A phenylalanine lies exposed on one helix of the target, a response regulator from Candidatus Brocadiales of the kind that pairs a CheY-like receiver domain with a winged-helix DNA-binding domain. Beside it run a strand bearing a glutamate and another helix with a hydrophobic face. A 69-residue minibinder lays two helices across this surface.

Target sequence: MNTILVVDDNTNICYMMKHYLEEMKYDVITSHSGMDALEKVKNLKPDVMLLDIVMTGMGGLEVLRRVRLFDKDIGIIMISGLLDNTFSKTAFENGADEYITKPFDLDHLHECILVDLIMRSKQ

Starting binder: SAKEISKILEEWQKTADKHRKEVIKKYRKILAGPGEPDAGEKFNKVKNDYKSKHDKLNDKTVKKFRKVS

In silico complex, binder last:
């Protein structure tokens, strides 16, 4: 079973995403801060991380940069608010796989997740 | 500028969406097939083709971002 880490300091968004993705039969881990997200990537080795950019404390762009120092293979899907599209330059320069703007279609999000999982498959 | 960055992102999203739908379709076709001995090779070819396209798209997109300030 594939594991997805959802990172957003808005706990309501994390639980909504967790519920949706668990109905799609994924294992879901949530994190509400950048430092906690880094720890969970290191210890739990999720297959895909859904990473919100704007968070209190360590932001998503810094999480992305630090994760890519030690894990080149984890799928990282950046999630941004409409007004934050200028962060996309930094996200791609730091190795983001995908970039999705809010509001987003849940089917579109699922397609992004599927591709990242396909790319990690050994079959 | 912010407008130029947004335009580059929109172009990336459109192309990335096309490639993503294509790889999902090809992957599902192999899974639905009869499970021939070369299925693993077909999976690897589909993944490598997508990776090449996606890497090229992302590299091109980064270059476009560098041209705007």

Every structure and binding effect here is computed, and however plausible, none has been measured. Each mutant is made from the current lead, initially the starting binder, and its mutations carry forward only if it takes the lead. Residues numbered above 69 belong to the target, and all others mentioned belong to the binder.

K47L replaces a lysine on the binder's second helix that rests on target I118 and M119 and hydrogen-bonds to the S121 backbone. The predicted effect on affinity is detrimental. No reliable pose emerges, but leucine, though hydrophobic, cannot supply that hydrogen bond.

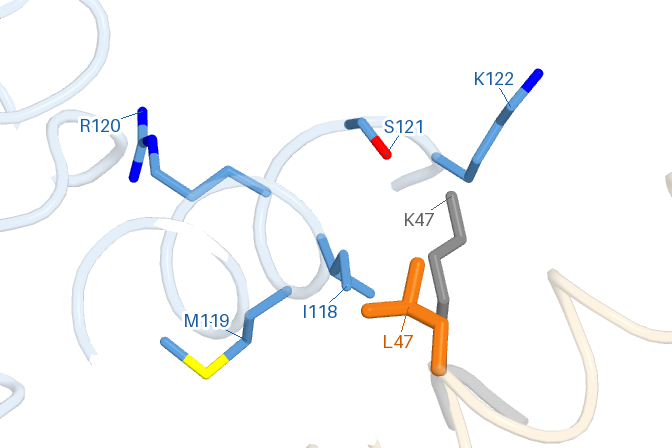
K47L beside target I118, M119 and S121, with the old side chain in gray, the new one in orange and target residues in blue. Throughout, dashed lines are the polar contacts of just the one model drawn; the text counts only contacts that most of the models share.

K47S puts a small hydroxyl side chain in place of the same lysine. Predicted affinity turns out lower, and the pose is uncertain. Serine is probably too short to cover I118 and M119 or reach S121.

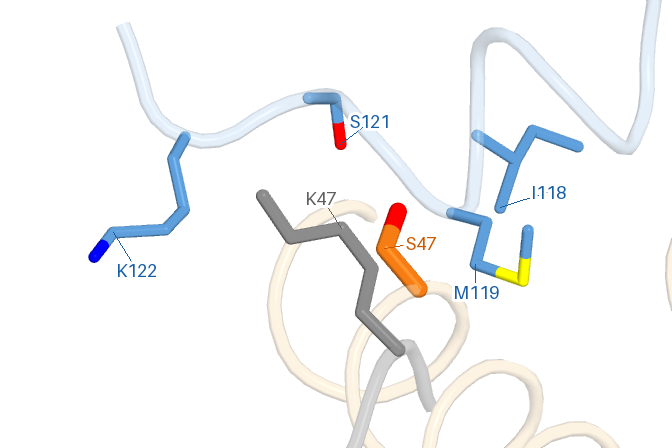
K47S near target I118, M119, S121 and K122.

R20N alters a first-helix arginine that forms a salt bridge with target E98 and lies against E111, C112 and V115. Judged against the current lead, it confers greatly diminished predicted binding. Its contacts cannot be placed with confidence, but a short, neutral amide presumably replaces neither the charge nor the reach.

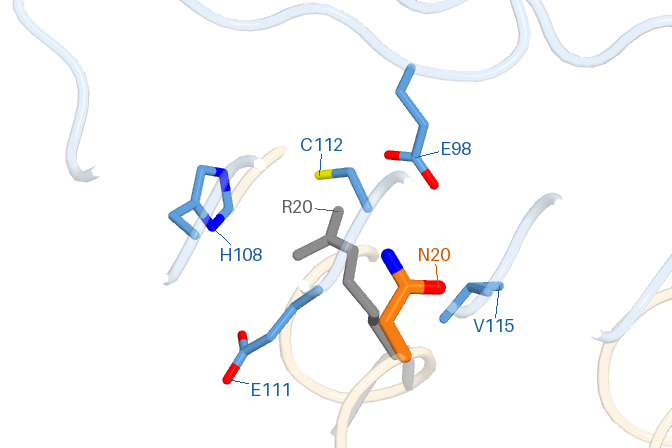
R20N, overlaid on the lead's pose, with target E98, E111, C112 and V115.

F65Y adds a hydroxyl to a binder ring that touches target S88, K89 and F92. The modelled interface is likely about as good as the current lead's. Tyrosine gains a hydrogen bond to S88 and gives up F92, changes that may cancel.

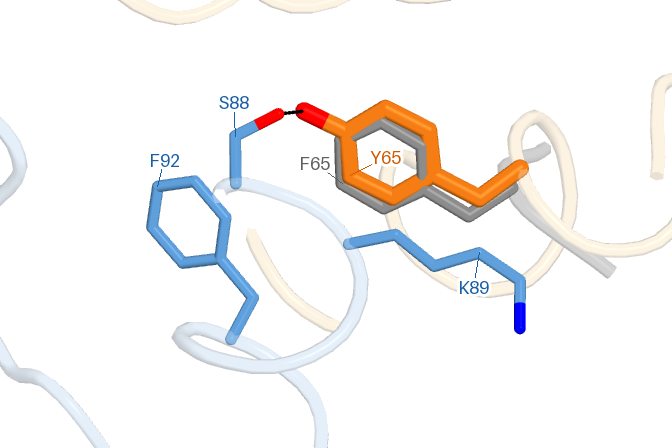
F65Y with target S88, K89 and F92.

K47M offers a flexible, uncharged chain where lysine meets target I118, M119 and S121. Its computed effect on binding is unfavorable, with no dependable pose. Since methionine approximates lysine's shape, the missing amino group is a likely cause.

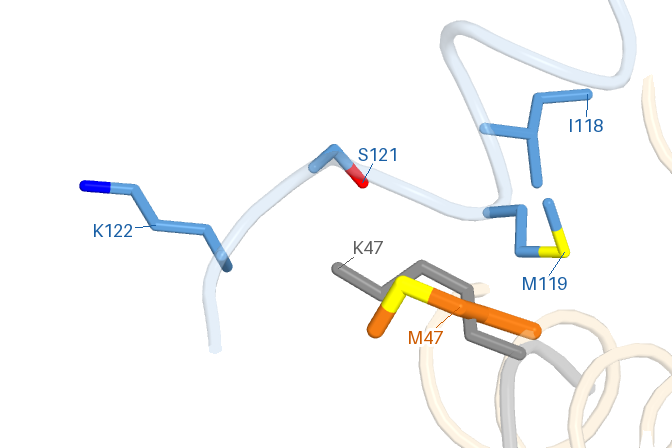
K47M near target I118, M119, S121 and K122.

W12Y shrinks the binder aromatic that lies on target F92 and E98. This mutant is predicted to bind about as well as the current lead. Tyrosine keeps F92 and hydrogen-bonds to E98, perhaps compensating for its smaller ring, while the contacts of binder I5 and L9 shift.

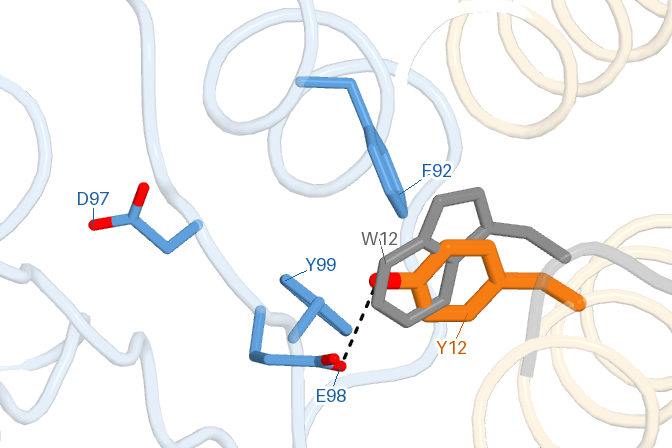
W12Y among target F92, D97, E98 and Y99.

L9A and R20H together change the leucine touching target N85, S88, F92 and Y99 and the arginine paired with E98. The expected effect on affinity is severely detrimental. No trustworthy pose results. Lost packing and a lost salt bridge are both plausible causes, and their shares cannot be separated.

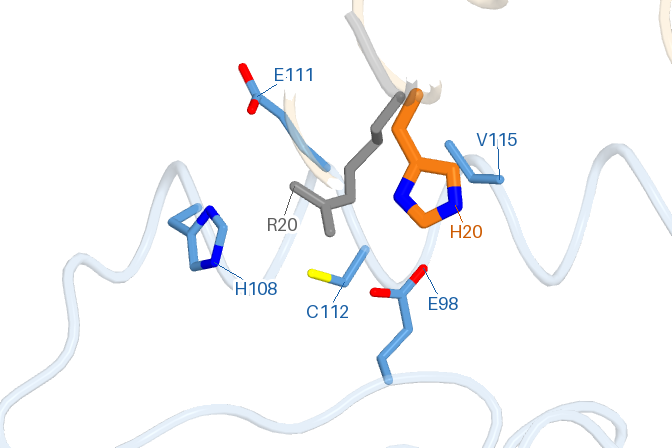
R20H, overlaid on the lead's pose, with target E98, E111, C112 and V115.

I30V trims a first-helix residue that has no lasting contact with the target. Computed affinity comes out higher, and the mutant becomes the current lead. Valine makes no steady contact either, so the contacts leave the gain unexplained.

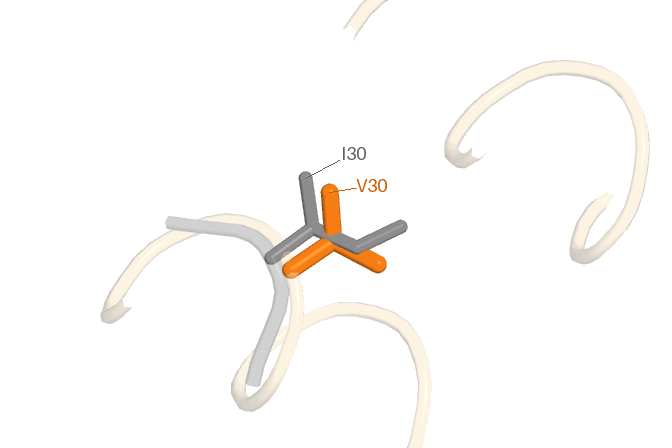
I30V, with no target residue near enough to draw.

N58R lengthens a second-helix side chain that sits against target F92. Relative to the current lead, it confers improved predicted binding and is carried forward. Arginine still touches F92, while binder V62 loses that ring and S69 loses a hydrogen bond to K89. A positive charge near target D97 may be the benefit.

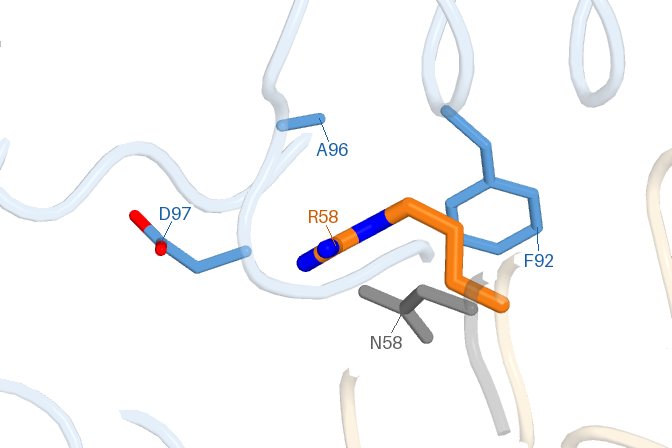
N58R with target F92, A96 and D97.

R20Q substitutes glutamine for the arginine spanning target E98, E111, C112 and V115. The modelled interface is likely far worse than the current lead's. Glutamine hydrogen-bonds to E98 and retains C112 and V115, but loses E111. A neutral hydrogen bond appears to be a poor substitute for a charge between two glutamates.

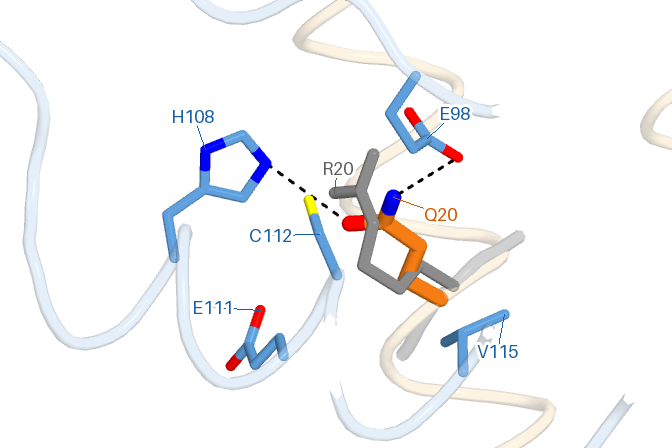
R20Q among target E98, H108, E111, C112 and V115.

V23A and I24V shorten neighboring binder residues, the first touching target V115 and the second E111, L114 and V115. Their predicted effect on binding is favorable, and both enter the current lead. A23 only grazes V115, and V24 keeps L114. Elsewhere, binder H54 settles against D97 and M119, and D17 no longer sits close to the like-charged E111, although Q13 loses its hydrogen bond to the Y99 backbone. Less bulk may let the helices seat better, but neither mutation can be credited alone.

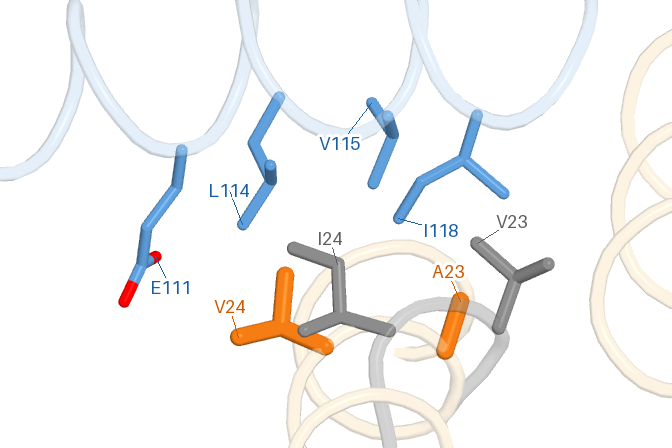
V23A and I24V facing target E111, L114, V115 and I118.

W12F and R20S replace the tryptophan on target F92 and E98 and the arginine bridging to E98. The mutant is expected to bind much less avidly than the current lead. F12 retains only F92, and S20 only V115, while binder Y50 loses a hydrogen bond to E98. Stripping that glutamate of partners probably accounts for much of the decline.

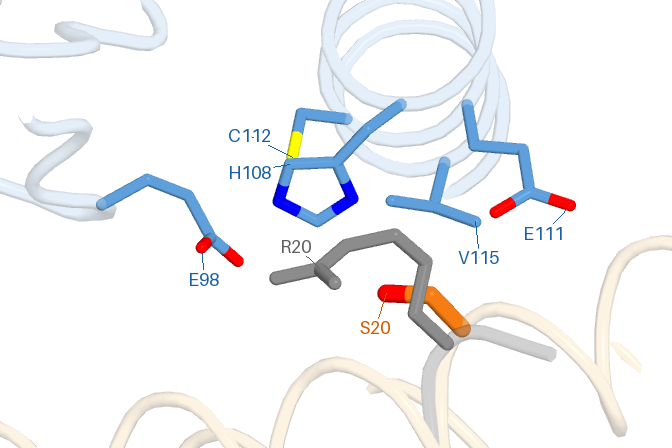
R20S with target E98, H108, E111, C112 and V115.

Q13N and D17S modify light contacts, the glutamine's with target Y99 and T101 and the aspartate's with H108. The computed effect on affinity is strongly detrimental. N13 still brushes Y99, and S17 hydrogen-bonds to E111. Binder Y50 loses its bond to E98 as W12 gains one, and R58 leaves G95. These mixed changes do not readily explain so large a drop.

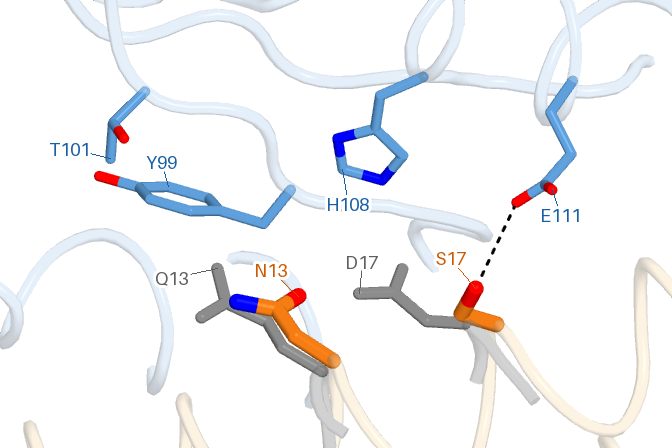
Q13N and D17S opposite target Y99, T101, H108 and E111.

K47Y and V62I enlarge the lysine at target I118, M119 and S121 and the valine that, in this lead, touches F92. Predicted affinity turns out far lower. I62 stays on F92, while Y47 meets I118 and Q123 but forfeits M119 and the S121 hydrogen bond. That loss fits the other mutants at position 47, though V62I may contribute.

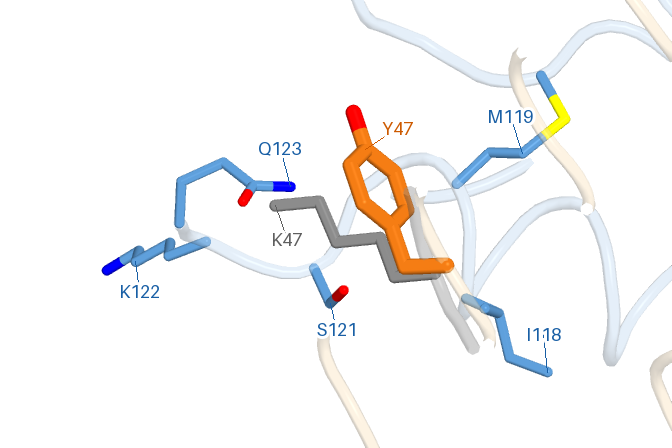
K47Y beside target I118, M119, S121 and Q123.

K21N removes a binder charge that now only skims target E111. Against the current lead, it confers essentially no change in predicted binding and is not kept. Asparagine is similarly peripheral, and binder R28 forms a salt bridge with E111, possibly in compensation.

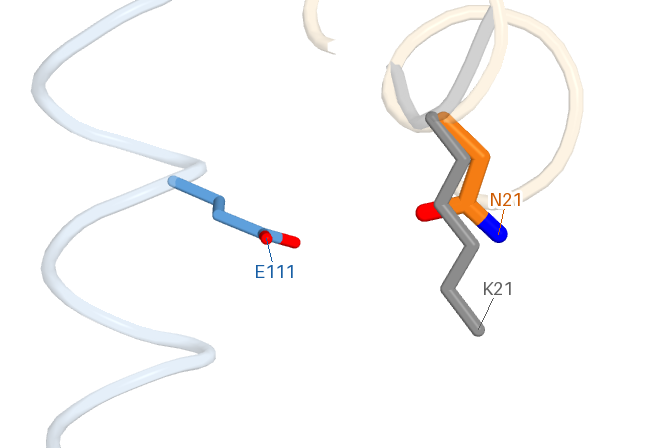
K21N near target E111.

I5K and K51A change an isoleucine resting on target T86 and K89 and a lysine lying along M119. The modelled interface is likely much poorer than the current lead's, and its geometry is unresolved. K5 might repel K89, and A51 might leave M119 less covered. Either or both could be responsible.

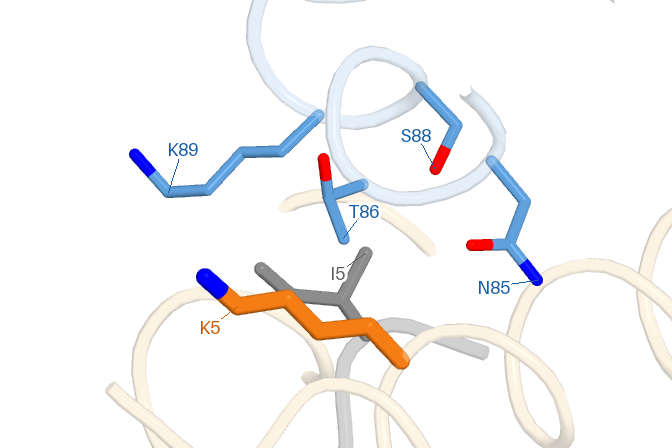
I5K with target N85, T86, S88 and K89.

S6D and P34K replace a serine in glancing contact with target N85 and a loop proline with no stable target contact. The computed effect on binding is favorable, and both are kept. D6 remains marginal at N85 and K34 finds no steady partner, but binder F43 gains I118 and S121. The benefit may be indirect and cannot be assigned to either mutation.

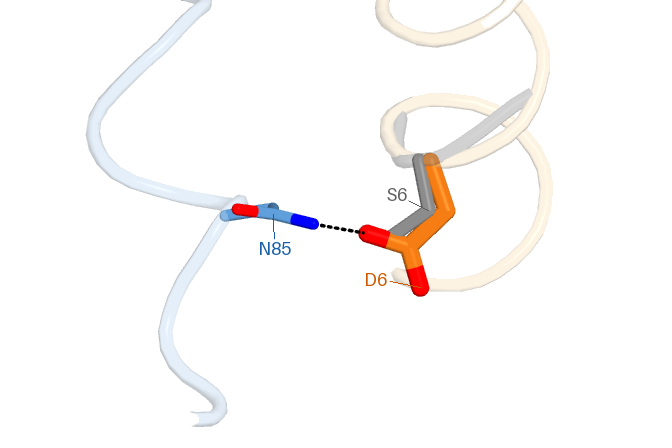
S6D beside target N85.

This last mutant is the best overall, with far better predicted binding than the starting binder. It carries S6D, V23A, I24V, I30V, P34K and N58R.

Final binder: SAKEIDKILEEWQKTADKHRKEAVKKYRKVLAGKGEPDAGEKFNKVKNDYKSKHDKLRDKTVKKFRKVS

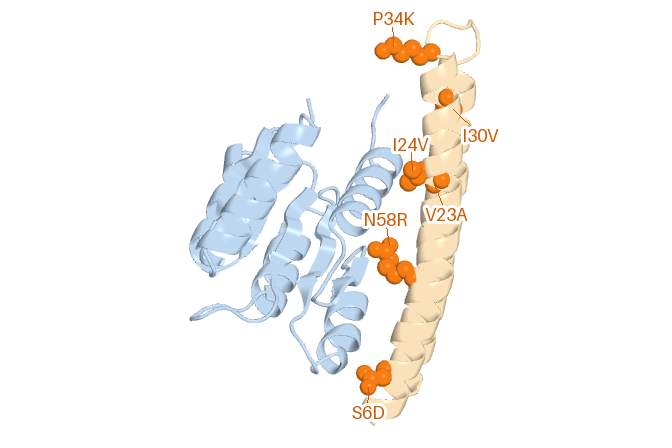
The final complex, with the target in pale blue, the binder in pale orange and side chains that differ from the start as orange spheres.

The predictions favor two long, positively charged side chains on the binder: R20, pairing with target E98 while lying across E111, C112 and V115, and K47, crossing I118 and M119 to reach the S121 backbone. Every mutant that replaces either fares worse. Arginine is also preferred to asparagine at position 58, where the final model shows a salt bridge to D97 despite the nearby target R120.

Around these anchors, the favored design places aromatics at positions 12 and 65 against target F92, with tyrosine tolerated at either. Hydrophobic I5 and L9 cover the region around N85 to K89, while Y27, F43, Y50, K51 and H54 line the stretch from L114 to Q123. Smaller hydrophobic residues suit positions 23 and 24 as a pair. The predictions discourage depriving E98 of its charged partner, trading the K47 hydrogen bond for bulk, and combining Q13N with D17S or I5K with K51A.